The target is the ribosomal silencing factor RsfS: MRLPVPLDVAVRAALGRKAEDVVVLDLRKAADFADYFVLISGGNQRQLVAIADAVLDALRAEGRRPGHLAGYPRQEWILLDYGGFVVHVFTPRTRAFYDLERLWGGATRVEVAG

The starting antibody Fv, numbered sequentially along each chain: VH: QITLKESGPTLVKPTQTLTLTCTFSGFSINPGLDDFSWIRQPPGKALEWLALILLYGGNSNNPSLKSRLTVTKDTSKNQVVLTMTNMDPVDTATYYCARYEYPEGFTYWGQGTLVTVSS VL: DIQMTQSPSSLSTSVGDRVTITCRASQGDIDYPAWYQQKPGKAPKLLIYETSTLYSGVASRFSGSGSGTDFTFTISSLQPEDVATYFCQQYRGLQFTFGQGTKLEIK

Modelled complex:
């Protein structure tokens, strides 16, 4: 299955920085604040920043900037909010704690080619 | 400086719906630092967790109360709202809003608001 | 659902005494618990998280330990300002459970 272009750009950028466990959730039937979540794991705090920056740079090249970004100081969960979709970059420990995949278990999981 | 303040009615009749608002200020938005929770305490009794709301990721409700609870957020007003239907005298409690910070826990609490449910 | 049972439910002891409060989870494989202090008429304050880590600004006389389903909170030498109710708290799957509390008083 093909992702909407900006999500595909974000996923490719993340995978280019060796991101792990990339999952896309389709929230269009489950929530009203975003259409998609892109969930990404990095191995450590330094890799989280590298992944998040790669996503930012790739989407900026497509003419997109986030309306909000957060999490850079703590580097446990970096969030890039593009309105229609939100990119989440976690350490494995923080991802397991929040477990957004389980919280949004009614959402459709979109497979990521890889 | 971080502030949390609960507001809403202090007296509710049985069967009515309670709406409480938590207004927050004084912190940057950080997914792991800016999550909020509602916790209540009947007079002289234990704390009972009601809900966690993630500013960017949905919410989790106490399963024993989930049919009665709705938690919403309005980030433009810095508010989190608890709605609890079909109030009963056993729901009389002090209701707290608290900031959740992973991995520490509930690090900042509002002063609480006593809600009495009686005819 | 995970249930947390604290023991004892109340305790009266003397200034300078060692105080021990236990908390037992009904299931294992929980995330590490936190401990809170609540003085009358006040909101709770976080003392310890992840079983044994003191929160910023918390006095060193407070400590925590444990593993599995059994956890312990200790005050090494009770001070008058430690009169309070103490709660353990843990979570699983973004659902949180507090113990029923232990009321601590001075004889």
């Amino acid at each position: 299955m093909r992702l909407p272009v900006p999500l595909d750009v974000a996923v490719r950028a993340a995978l280019g920085r060796k991101a792990e466990d990339v999952v896309v959730l389709d929230l269009r039937k489950a929530a009203d604040f975003a259409d998609y979540f892109v969930l990404i794991s990095g191995g450590n705090q330094r890799q989280l920043v590298a992944i998040a920056d790669a996503v930012l740079d790739a989407l900026r090249a497509e003419g997109r900037r986030p309306g909000h970004l957060a999490g850079y100081p703590r580097q446990e969960w970096i969030l890039l909010d593009y309105g229609g979709f939100v990119v989440h970059v976690f350490t494995p420990r923080t991802r397991a704690f929040y477990d957004l995949e389980r919280l949004w278990g009614g959402a459709t999981r979109v497979e990521v080619a890889g | 400086q971080i502030t949390l303040k609960e507001s809403g009615p202090t007296l509710v009749k049985p069967t009515q719906t309670l709406t409480l608002t938590c207004t927050f200020s004084g912190f940057s938005i950080n997914p792991g630092l800016d999550d909020f929770s509602w916790i209540r305490q009947p007079p002289g009794k234990a704390l009972e967790w009601l809900a966690l709301i993630l500013l960017y990721g949905g919410n989790s409700n106490n399963p024993s109360l989930k049919s009665r609870l709705t938690v919403t957020k309005d980030t433009s007003k810095n508010q989190v709202v608890l709605t609890m239907t079909n109030m009963d005298p056993v729901d009389t409690a002090t209701y707290y809003c608290a900031r959740y910070e992973y991995p520490e826990g509930f690090t900042y609490w509002g002063q609480g608001t006593l809600v009495t449910v009686s005819s | 659902d995970i249930q947390m049972t604290q023991s004892p439910s109340s305790l009266s002891t003397s200034v300078g005494d060692r105080v021990t409060i236990t908390c037992r989870a009904s299931q294992g494989d929980i995330d590490y618990p936190a401990w809170y202090q609540q003085k009358p008429g006040k909101a709770p304050k976080l003392l310890i998280y992840e079983t044994s880590t003191l929160y910023s600004g918390v006095a060193s006389r407070f400590s925590g330990s444990g593993s599995g389903t059994d956890f312990t909170f200790t005050i090494s030498s009770l001070q008058p300002e430690d009169v309070a109710t103490y709660f353990c708290q843990q979570y699983r799957g973004l659902q949180f459970t507090f113990g029923q509390g232990t009321k601590l008083e001075i004889k």

All structures and binding outcomes here come from computed models of the complex, not from measurements.

## Round 1: Heavy Ile29 and Tyr102

Problem: Heavy Ile29 grazes target His68 and Ala70. Heavy Tyr102 rests against target Thr94, Phe97 and Tyr98 and makes a backbone hydrogen bond to Arg74. What happens with Ile29 to Thr and Tyr102 to Gln?

Solution: The modelled interaction gets much weaker, and no reliable pose emerges. Losing the aromatic ring at heavy 102 is a plausible cause, though the pair cannot be separated.

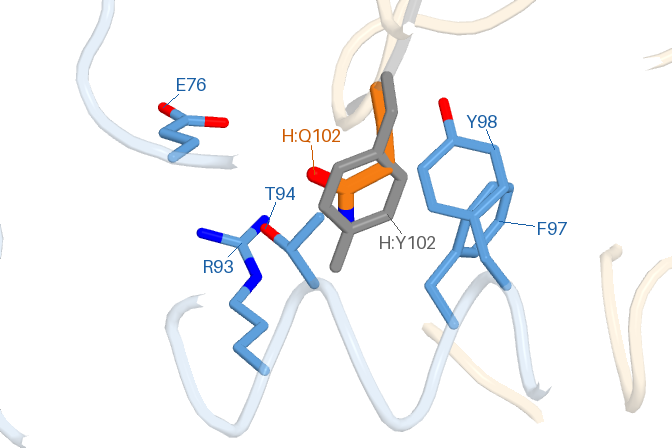
Heavy Tyr102 to Gln, with the old side chain gray, the new one orange, and target residues including Thr94, Phe97 and Tyr98 blue. These views use one predicted model apiece and draw its polar contacts as dashes; only those that persist from model to model count as bonds in the text.

## Round 2: Heavy Leu54 and Tyr56

Problem: Heavy Leu54 touches target Tyr98, while heavy Tyr56 contacts target Leu79 and hydrogen-bonds to His68. How do Leu54 to Phe and Tyr56 to Asp fare?

Solution: The calculation strongly disfavors them and cannot place the antibody with confidence. Phe may crowd its site, or Asp may bring charge onto a largely nonpolar surface.

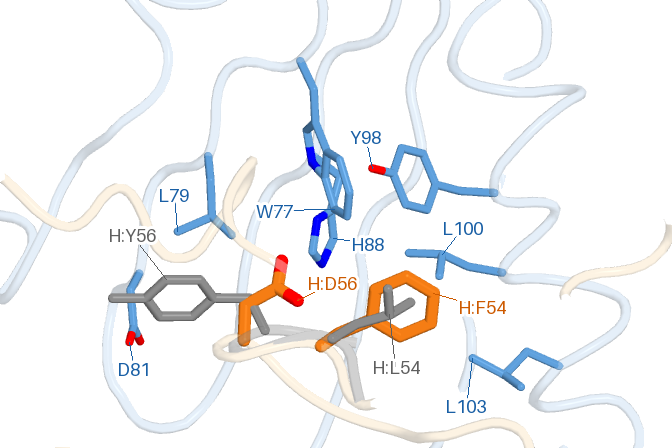
Heavy Leu54 to Phe and Tyr56 to Asp, overlaid on the earlier pose near target Leu79, Asp81 and Tyr98.

## Round 3: Heavy Pro31 and light Glu50

Problem: Heavy Pro31 sits against target Ala70, Trp77 and Leu79, and light Glu50 forms a salt bridge with target Arg93. What follows from Pro31 to Leu and Glu50 to Met?

Solution: This variant is predicted to bind far worse. Its pose is uncertain, but Met cannot keep the salt bridge, and removing proline may loosen the loop. Either could be responsible.

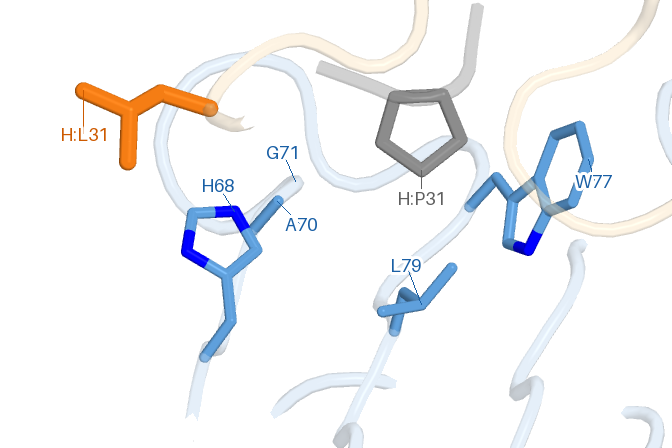
Heavy Pro31 to Leu, overlaid on the earlier pose near target Ala70, Trp77 and Leu79.

## Round 4: Heavy Pro103 and light Tyr91

Problem: Heavy Pro103 brushes target Arg74 and Arg93, and light Tyr91 leans on target Phe97. What do Pro103 to Ser and Tyr91 to Trp do?

Solution: The predicted effect is strongly negative, with no dependable pose. Trp may be too bulky here, or Ser may make the heavy loop too flexible.

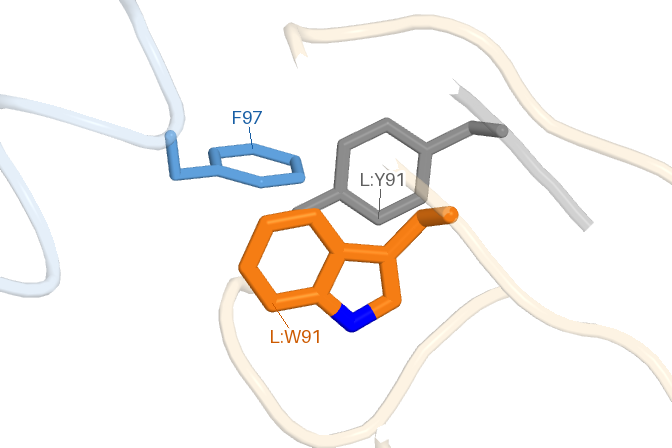
Light Tyr91 to Trp beside target Phe97.

## Round 5: Heavy Gly32

Problem: Heavy Gly32 makes only glancing contact with target Trp77 and Tyr98. What is the effect of Gly32 to Asp?

Solution: The modelled interaction gets weaker, and the starting design remains the running best. The pose is too uncertain to interpret, but a charge may be costly so close to aromatic rings that shield it from water.

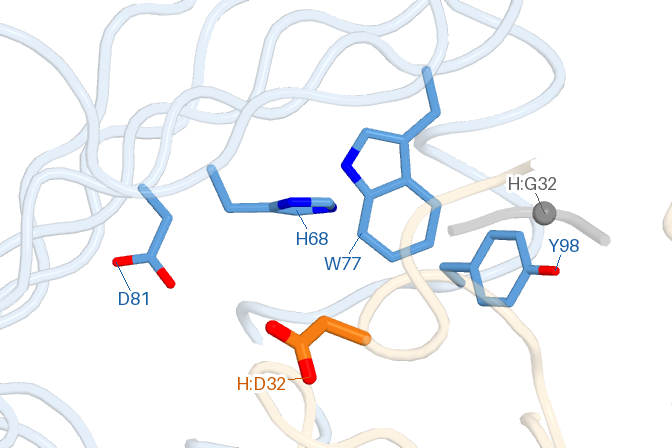
Heavy Gly32 to Asp, overlaid on the earlier pose near target His68, Trp77 and Tyr98.

## Round 6: Heavy Tyr100 and Tyr102

Problem: Both heavy tyrosines touch target Phe97, and Tyr102 also meets target Thr94 and Tyr98. What happens when Tyr100 to Phe and Tyr102 to Phe remove their hydroxyls?

Solution: The calculation favors the pair, which becomes the running best. Both rings keep their contacts, the backbone bond to target Arg74 survives, and heavy Phe102 and Pro103 now press against target Arg93. Heavy Gly57 loses a backbone hydrogen bond to target Trp104. This helical patch probably suits less polar rings, though neither substitution can be credited alone.

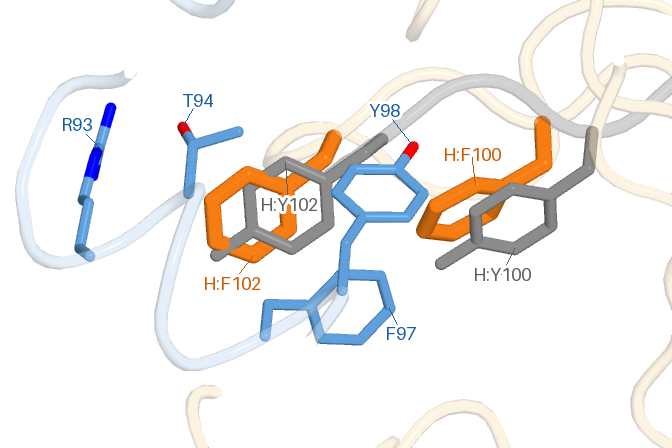
Heavy Tyr100 to Phe and Tyr102 to Phe with target Arg93, Thr94, Phe97 and Tyr98.

## Round 7: Heavy Tyr56

Problem: In the running best, heavy Tyr56 touches target Leu79 and hydrogen-bonds to Asp81. What does Tyr56 to Phe change?

Solution: Predicted binding stays about the same, so Tyr remains. Phe lies against target Trp77, Leu79 and His88, and that packing may offset the missing hydrogen bond.

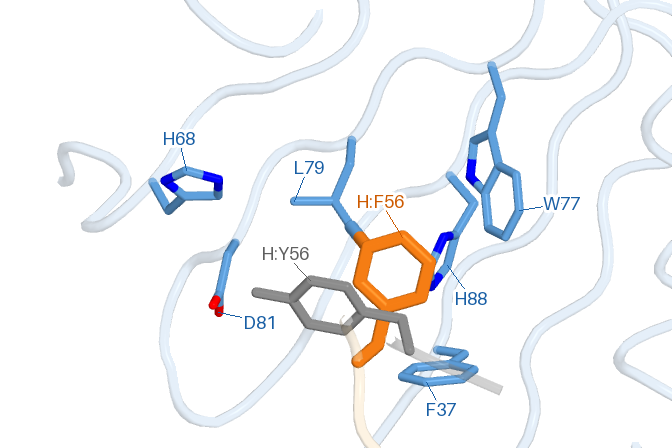
Heavy Tyr56 to Phe among target Trp77, Leu79, Asp81 and His88.

## Round 8: Heavy Gly32 and Tyr56

Problem: Heavy Gly32 now has no consistent partner, while heavy Tyr56 meets target Leu79 and Asp81. How do Gly32 to Asn and Tyr56 to Trp fare?

Solution: The predicted effect is negative. Asn reaches target His68, and Trp contacts target Phe33, Phe37, Leu79 and Asp81 without the hydrogen bond. These contacts do not explain the decline, and they show that touching more of the target need not help.

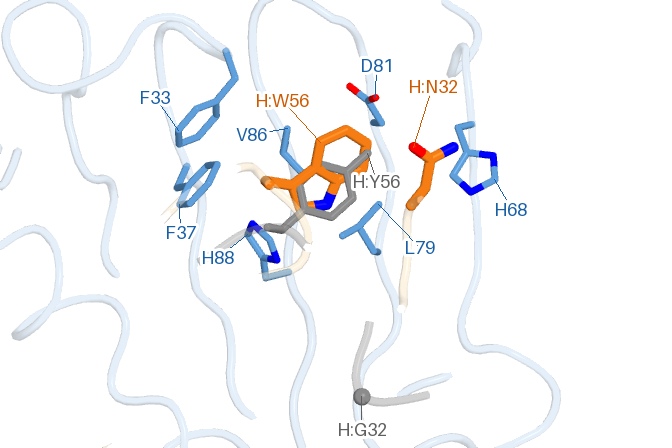
Heavy Gly32 to Asn and Tyr56 to Trp with target Phe33, Phe37, His68 and Asp81.

## Round 9: Heavy Gly32 and Leu54

Problem: Heavy Gly32 lacks a stable contact, and heavy Leu54 rests on target Tyr98. What comes of Gly32 to Leu with Leu54 to Ile?

Solution: The design is predicted to bind better, and both substitutions carry forward. Ile adds target Leu103, while heavy Leu32 finds no regular partner. Heavy Leu55 gains target Trp77, and heavy Tyr56 trades target Leu79 for Phe37 and Val86. Together, the substitutions may settle this loop into the hydrophobic surface.

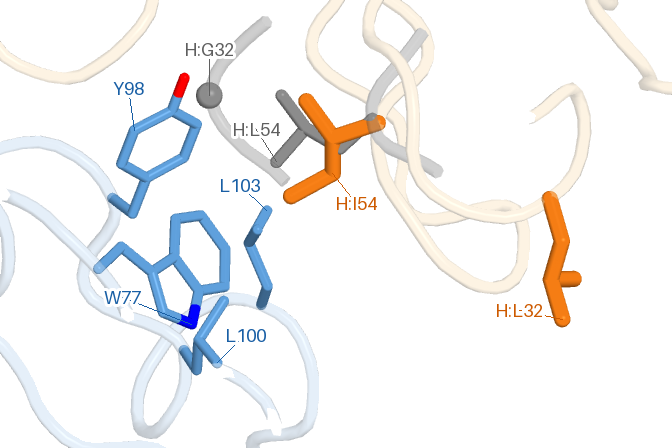
Heavy Gly32 to Leu and Leu54 to Ile with target Trp77, Tyr98 and Leu103.

## Round 10: Heavy Asp35 and Tyr56

Problem: Heavy Asp35 hydrogen-bonds to target Tyr98. Heavy Tyr56 bonds to target Asp81 amid Phe33, Phe37, Val86 and Trp104. What about Asp35 to Glu with Tyr56 to Phe?

Solution: The pair is disfavored by the calculation. Glu keeps its hydrogen bond, and Phe retains the packing but loses the bond to target Asp81. Since Phe was neutral in round 7, suspicion falls on Glu, whose extra length may fit awkwardly.

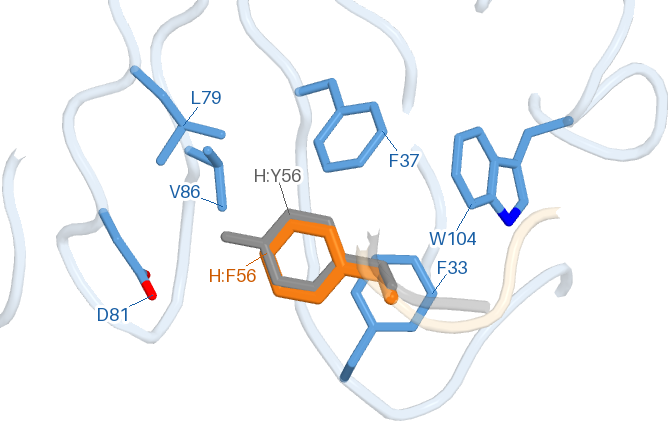
Heavy Tyr56 to Phe near target Phe33, Phe37, Asp81 and Val86.

## Round 11: Light Leu94

Problem: Light Leu94 nestles against target Phe97, Tyr98 and Leu103. Does Leu94 to Ile make a difference?

Solution: The predicted effect is neutral, and Leu stays. Ile touches the same residues, suggesting that this site accepts either branching pattern.

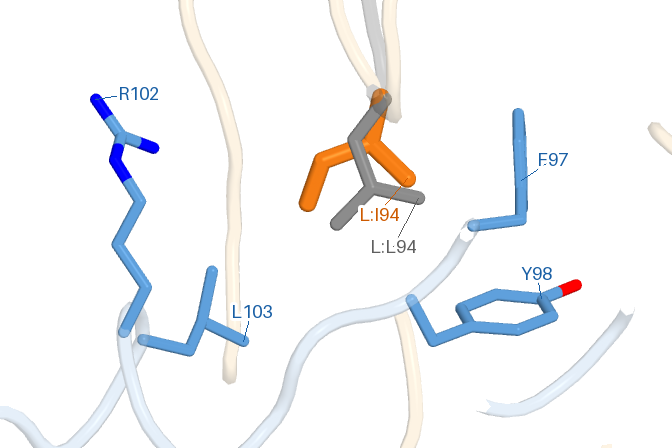
Light Leu94 to Ile with target Phe97, Tyr98 and Leu103.

## Round 12: Heavy Tyr56 and light Leu94

Problem: Heavy Tyr56 bonds to target Asp81 within its hydrophobic patch, and light Leu94 covers target Phe97, Tyr98 and Leu103. What if Tyr56 to Phe and Leu94 to Ile are combined?

Solution: The modelled interaction is essentially unchanged, and neither is kept. Both replacements preserve their nonpolar contacts, which seem to matter more than the lost hydrogen bond.

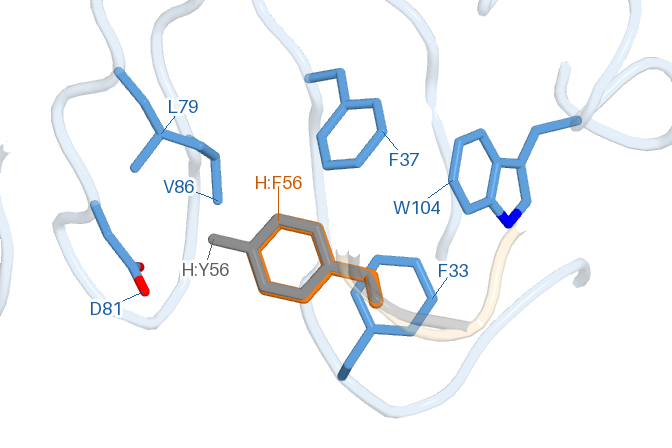
Heavy Tyr56 to Phe beside target Phe33, Phe37, Val86 and Trp104.

## Round 13: Heavy Glu101 and light Arg92

Problem: Heavy Glu101 skims target Arg74, and light Arg92 only just reaches target Phe97. What do Glu101 to Trp and Arg92 to Leu bring?

Solution: The calculation shows no clear preference, so the running best stands. Trp lies against target Arg74, while Leu makes no lasting contact. Both positions may be peripheral, although opposing effects could also cancel.

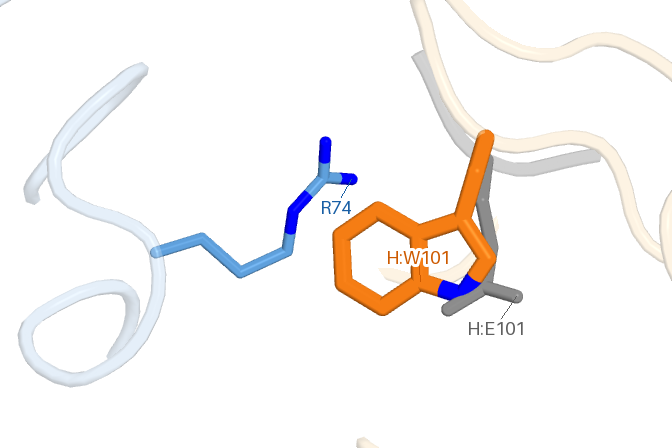
Heavy Glu101 to Trp beside target Arg74.

## Round 14: Light Tyr91 and Gly93

Problem: Light Tyr91 presses on target Phe97, which light Gly93 merely brushes. How do Tyr91 to Ser and Gly93 to Asp compare with the running best?

Solution: The variant is predicted to bind about equally well and is not retained. Ser still touches target Phe97, joined by light Tyr32, and Asp forms a salt bridge with target Arg102. The cost of pulling those charges out of water may cancel their attraction.

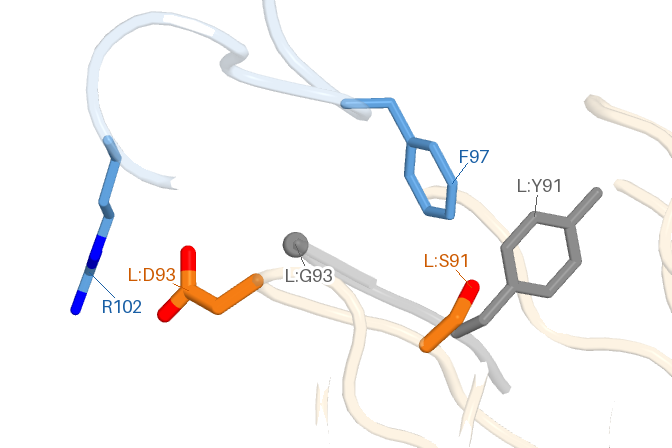
Light Tyr91 to Ser and Gly93 to Asp with target Phe97 and Arg102.

## Round 15: Heavy Tyr56 on its own

Problem: Heavy Tyr56 still bonds to target Asp81 and contacts Phe33, Phe37, Val86 and Trp104. What does Tyr56 to Phe do alone in this setting?

Solution: Predicted binding holds level, and Tyr stays. The ring keeps its packing partners, so the hydroxyl appears dispensable. Because round 10 starts from the same design, this result points to heavy Asp35 to Glu as the source of that loss.

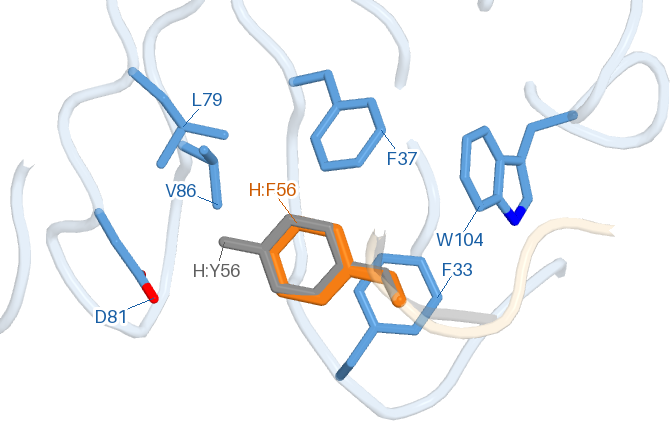
Heavy Tyr56 to Phe with target Phe33, Phe37, Asp81 and Trp104.

## Round 16: Light Tyr91

Problem: Light Tyr91 sets its large aromatic side chain against target Phe97. What happens with Tyr91 to Val?

Solution: The modelled interaction gets stronger, making this the running best. Val keeps the contact and light Tyr32 also reaches target Phe97, while heavy Pro103 loses its packing against target Arg93. A compact nonpolar residue may let neighbors close in. That fits the loss with bulky Trp and the neutral result with polar Ser, though both come with a second substitution.

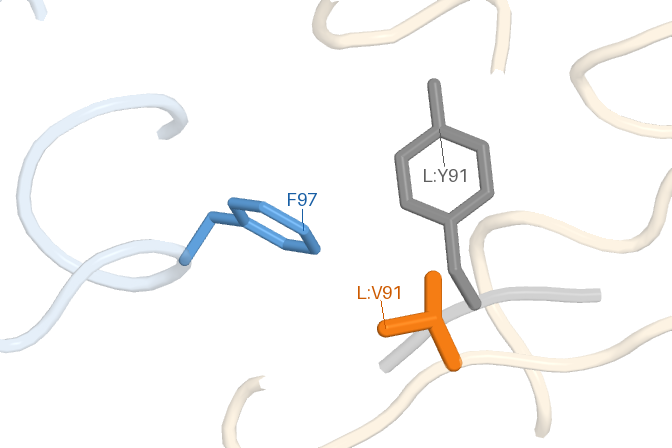
Light Tyr91 to Val beside target Phe97.

## Round 17: Heavy Phe102

Problem: Heavy Phe102 spans target Arg93, Thr94, Phe97 and Tyr98, with a backbone hydrogen bond to Arg74. What is the effect of Phe102 to Thr?

Solution: The design is predicted to bind far worse. Thr keeps the backbone bond and touches target Phe97 and Tyr98, but loses Arg93 and Thr94. It is probably too small to fill the space the ring occupies.

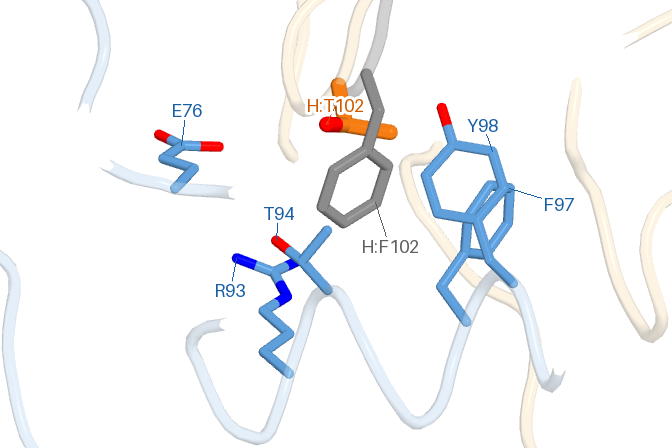
Heavy Phe102 to Thr with target Arg93, Thr94, Phe97 and Tyr98.

## Round 18: Heavy Tyr56 and Phe102

Problem: Heavy Tyr56 meets target Phe33, Phe37, Val86 and Asp81, while heavy Phe102 covers target Arg93, Thr94, Phe97 and Tyr98. How do Tyr56 to Val and Phe102 to His fare?

Solution: The predicted effect is strongly negative. Val touches only target Trp77, and His loses target Arg93. Vacating the hydrophobic patch and introducing a smaller, more polar ring could each contribute.

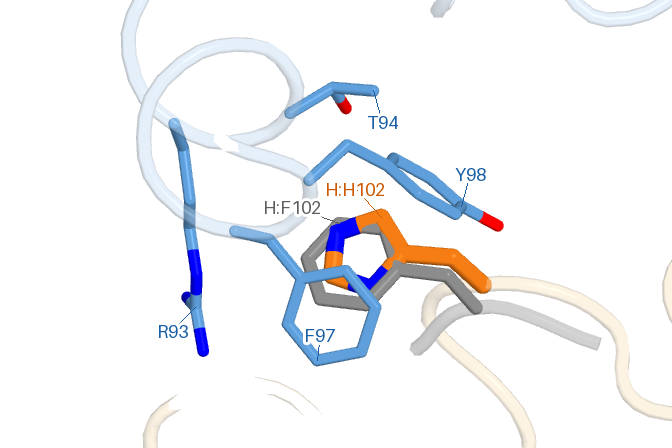
Heavy Phe102 to His near target Arg93, Thr94, Phe97 and Tyr98.

## What the predictions favor

The overall best design comes from round 16 and is predicted to bind far better than the start. It carries heavy Gly32 to Leu, Leu54 to Ile, Tyr100 to Phe and Tyr102 to Phe, plus light Tyr91 to Val.

Its sequence: VH: QITLKESGPTLVKPTQTLTLTCTFSGFSINPLLDDFSWIRQPPGKALEWLALIILYGGNSNNPSLKSRLTVTKDTSKNQVVLTMTNMDPVDTATYYCARFEFPEGFTYWGQGTLVTVSS VL: DIQMTQSPSSLSTSVGDRVTITCRASQGDIDYPAWYQQKPGKAPKLLIYETSTLYSGVASRFSGSGSGTDFTFTISSLQPEDVATYFCQQVRGLQFTFGQGTKLEIK

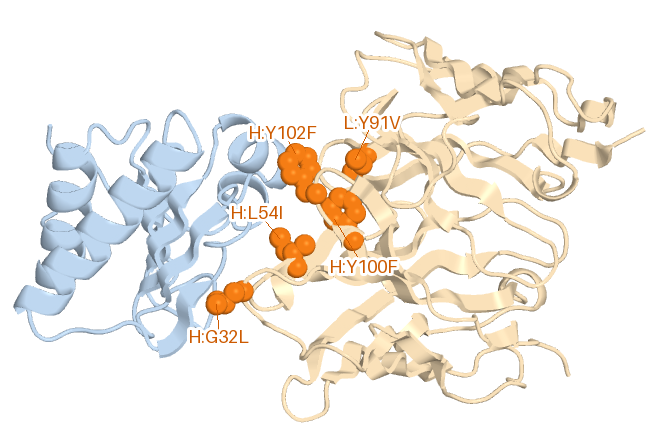
The final complex, with the target pale blue, the binder pale orange and side chains that differ from the start as orange spheres.

The predictions favor a snug nonpolar surround for target Phe97 and Tyr98. Heavy 102 is central, with Phe there and at heavy 100 the best combination tried. Compact aliphatic residues complete the fit: Val at light 91, Leu or Ile at light 94, and Ile at heavy 54, favored together with Leu at heavy 32. A second patch, target Phe33, Phe37 and Val86, takes Tyr or Phe at heavy 56, while heavy Leu33 and Leu55 cover target Trp77.

The best model also keeps polar links from heavy Asp35 to target Tyr98, heavy Glu104 to target Arg74, and light Glu50 to target Arg93. Asp is favored over Glu at heavy 35, but neither salt bridge is tested alone.

The clearest things to avoid, by these calculations, are losing the ring at heavy 102 and placing Asp at heavy 32. Paired substitutions also cast doubt on His at heavy 102, on Asp, Val or Trp at heavy 56, on Trp at light 91, and on replacing heavy Pro31 or Pro103. Overall, the models favor side chains that match the size and polarity of their site over those that simply add contacts.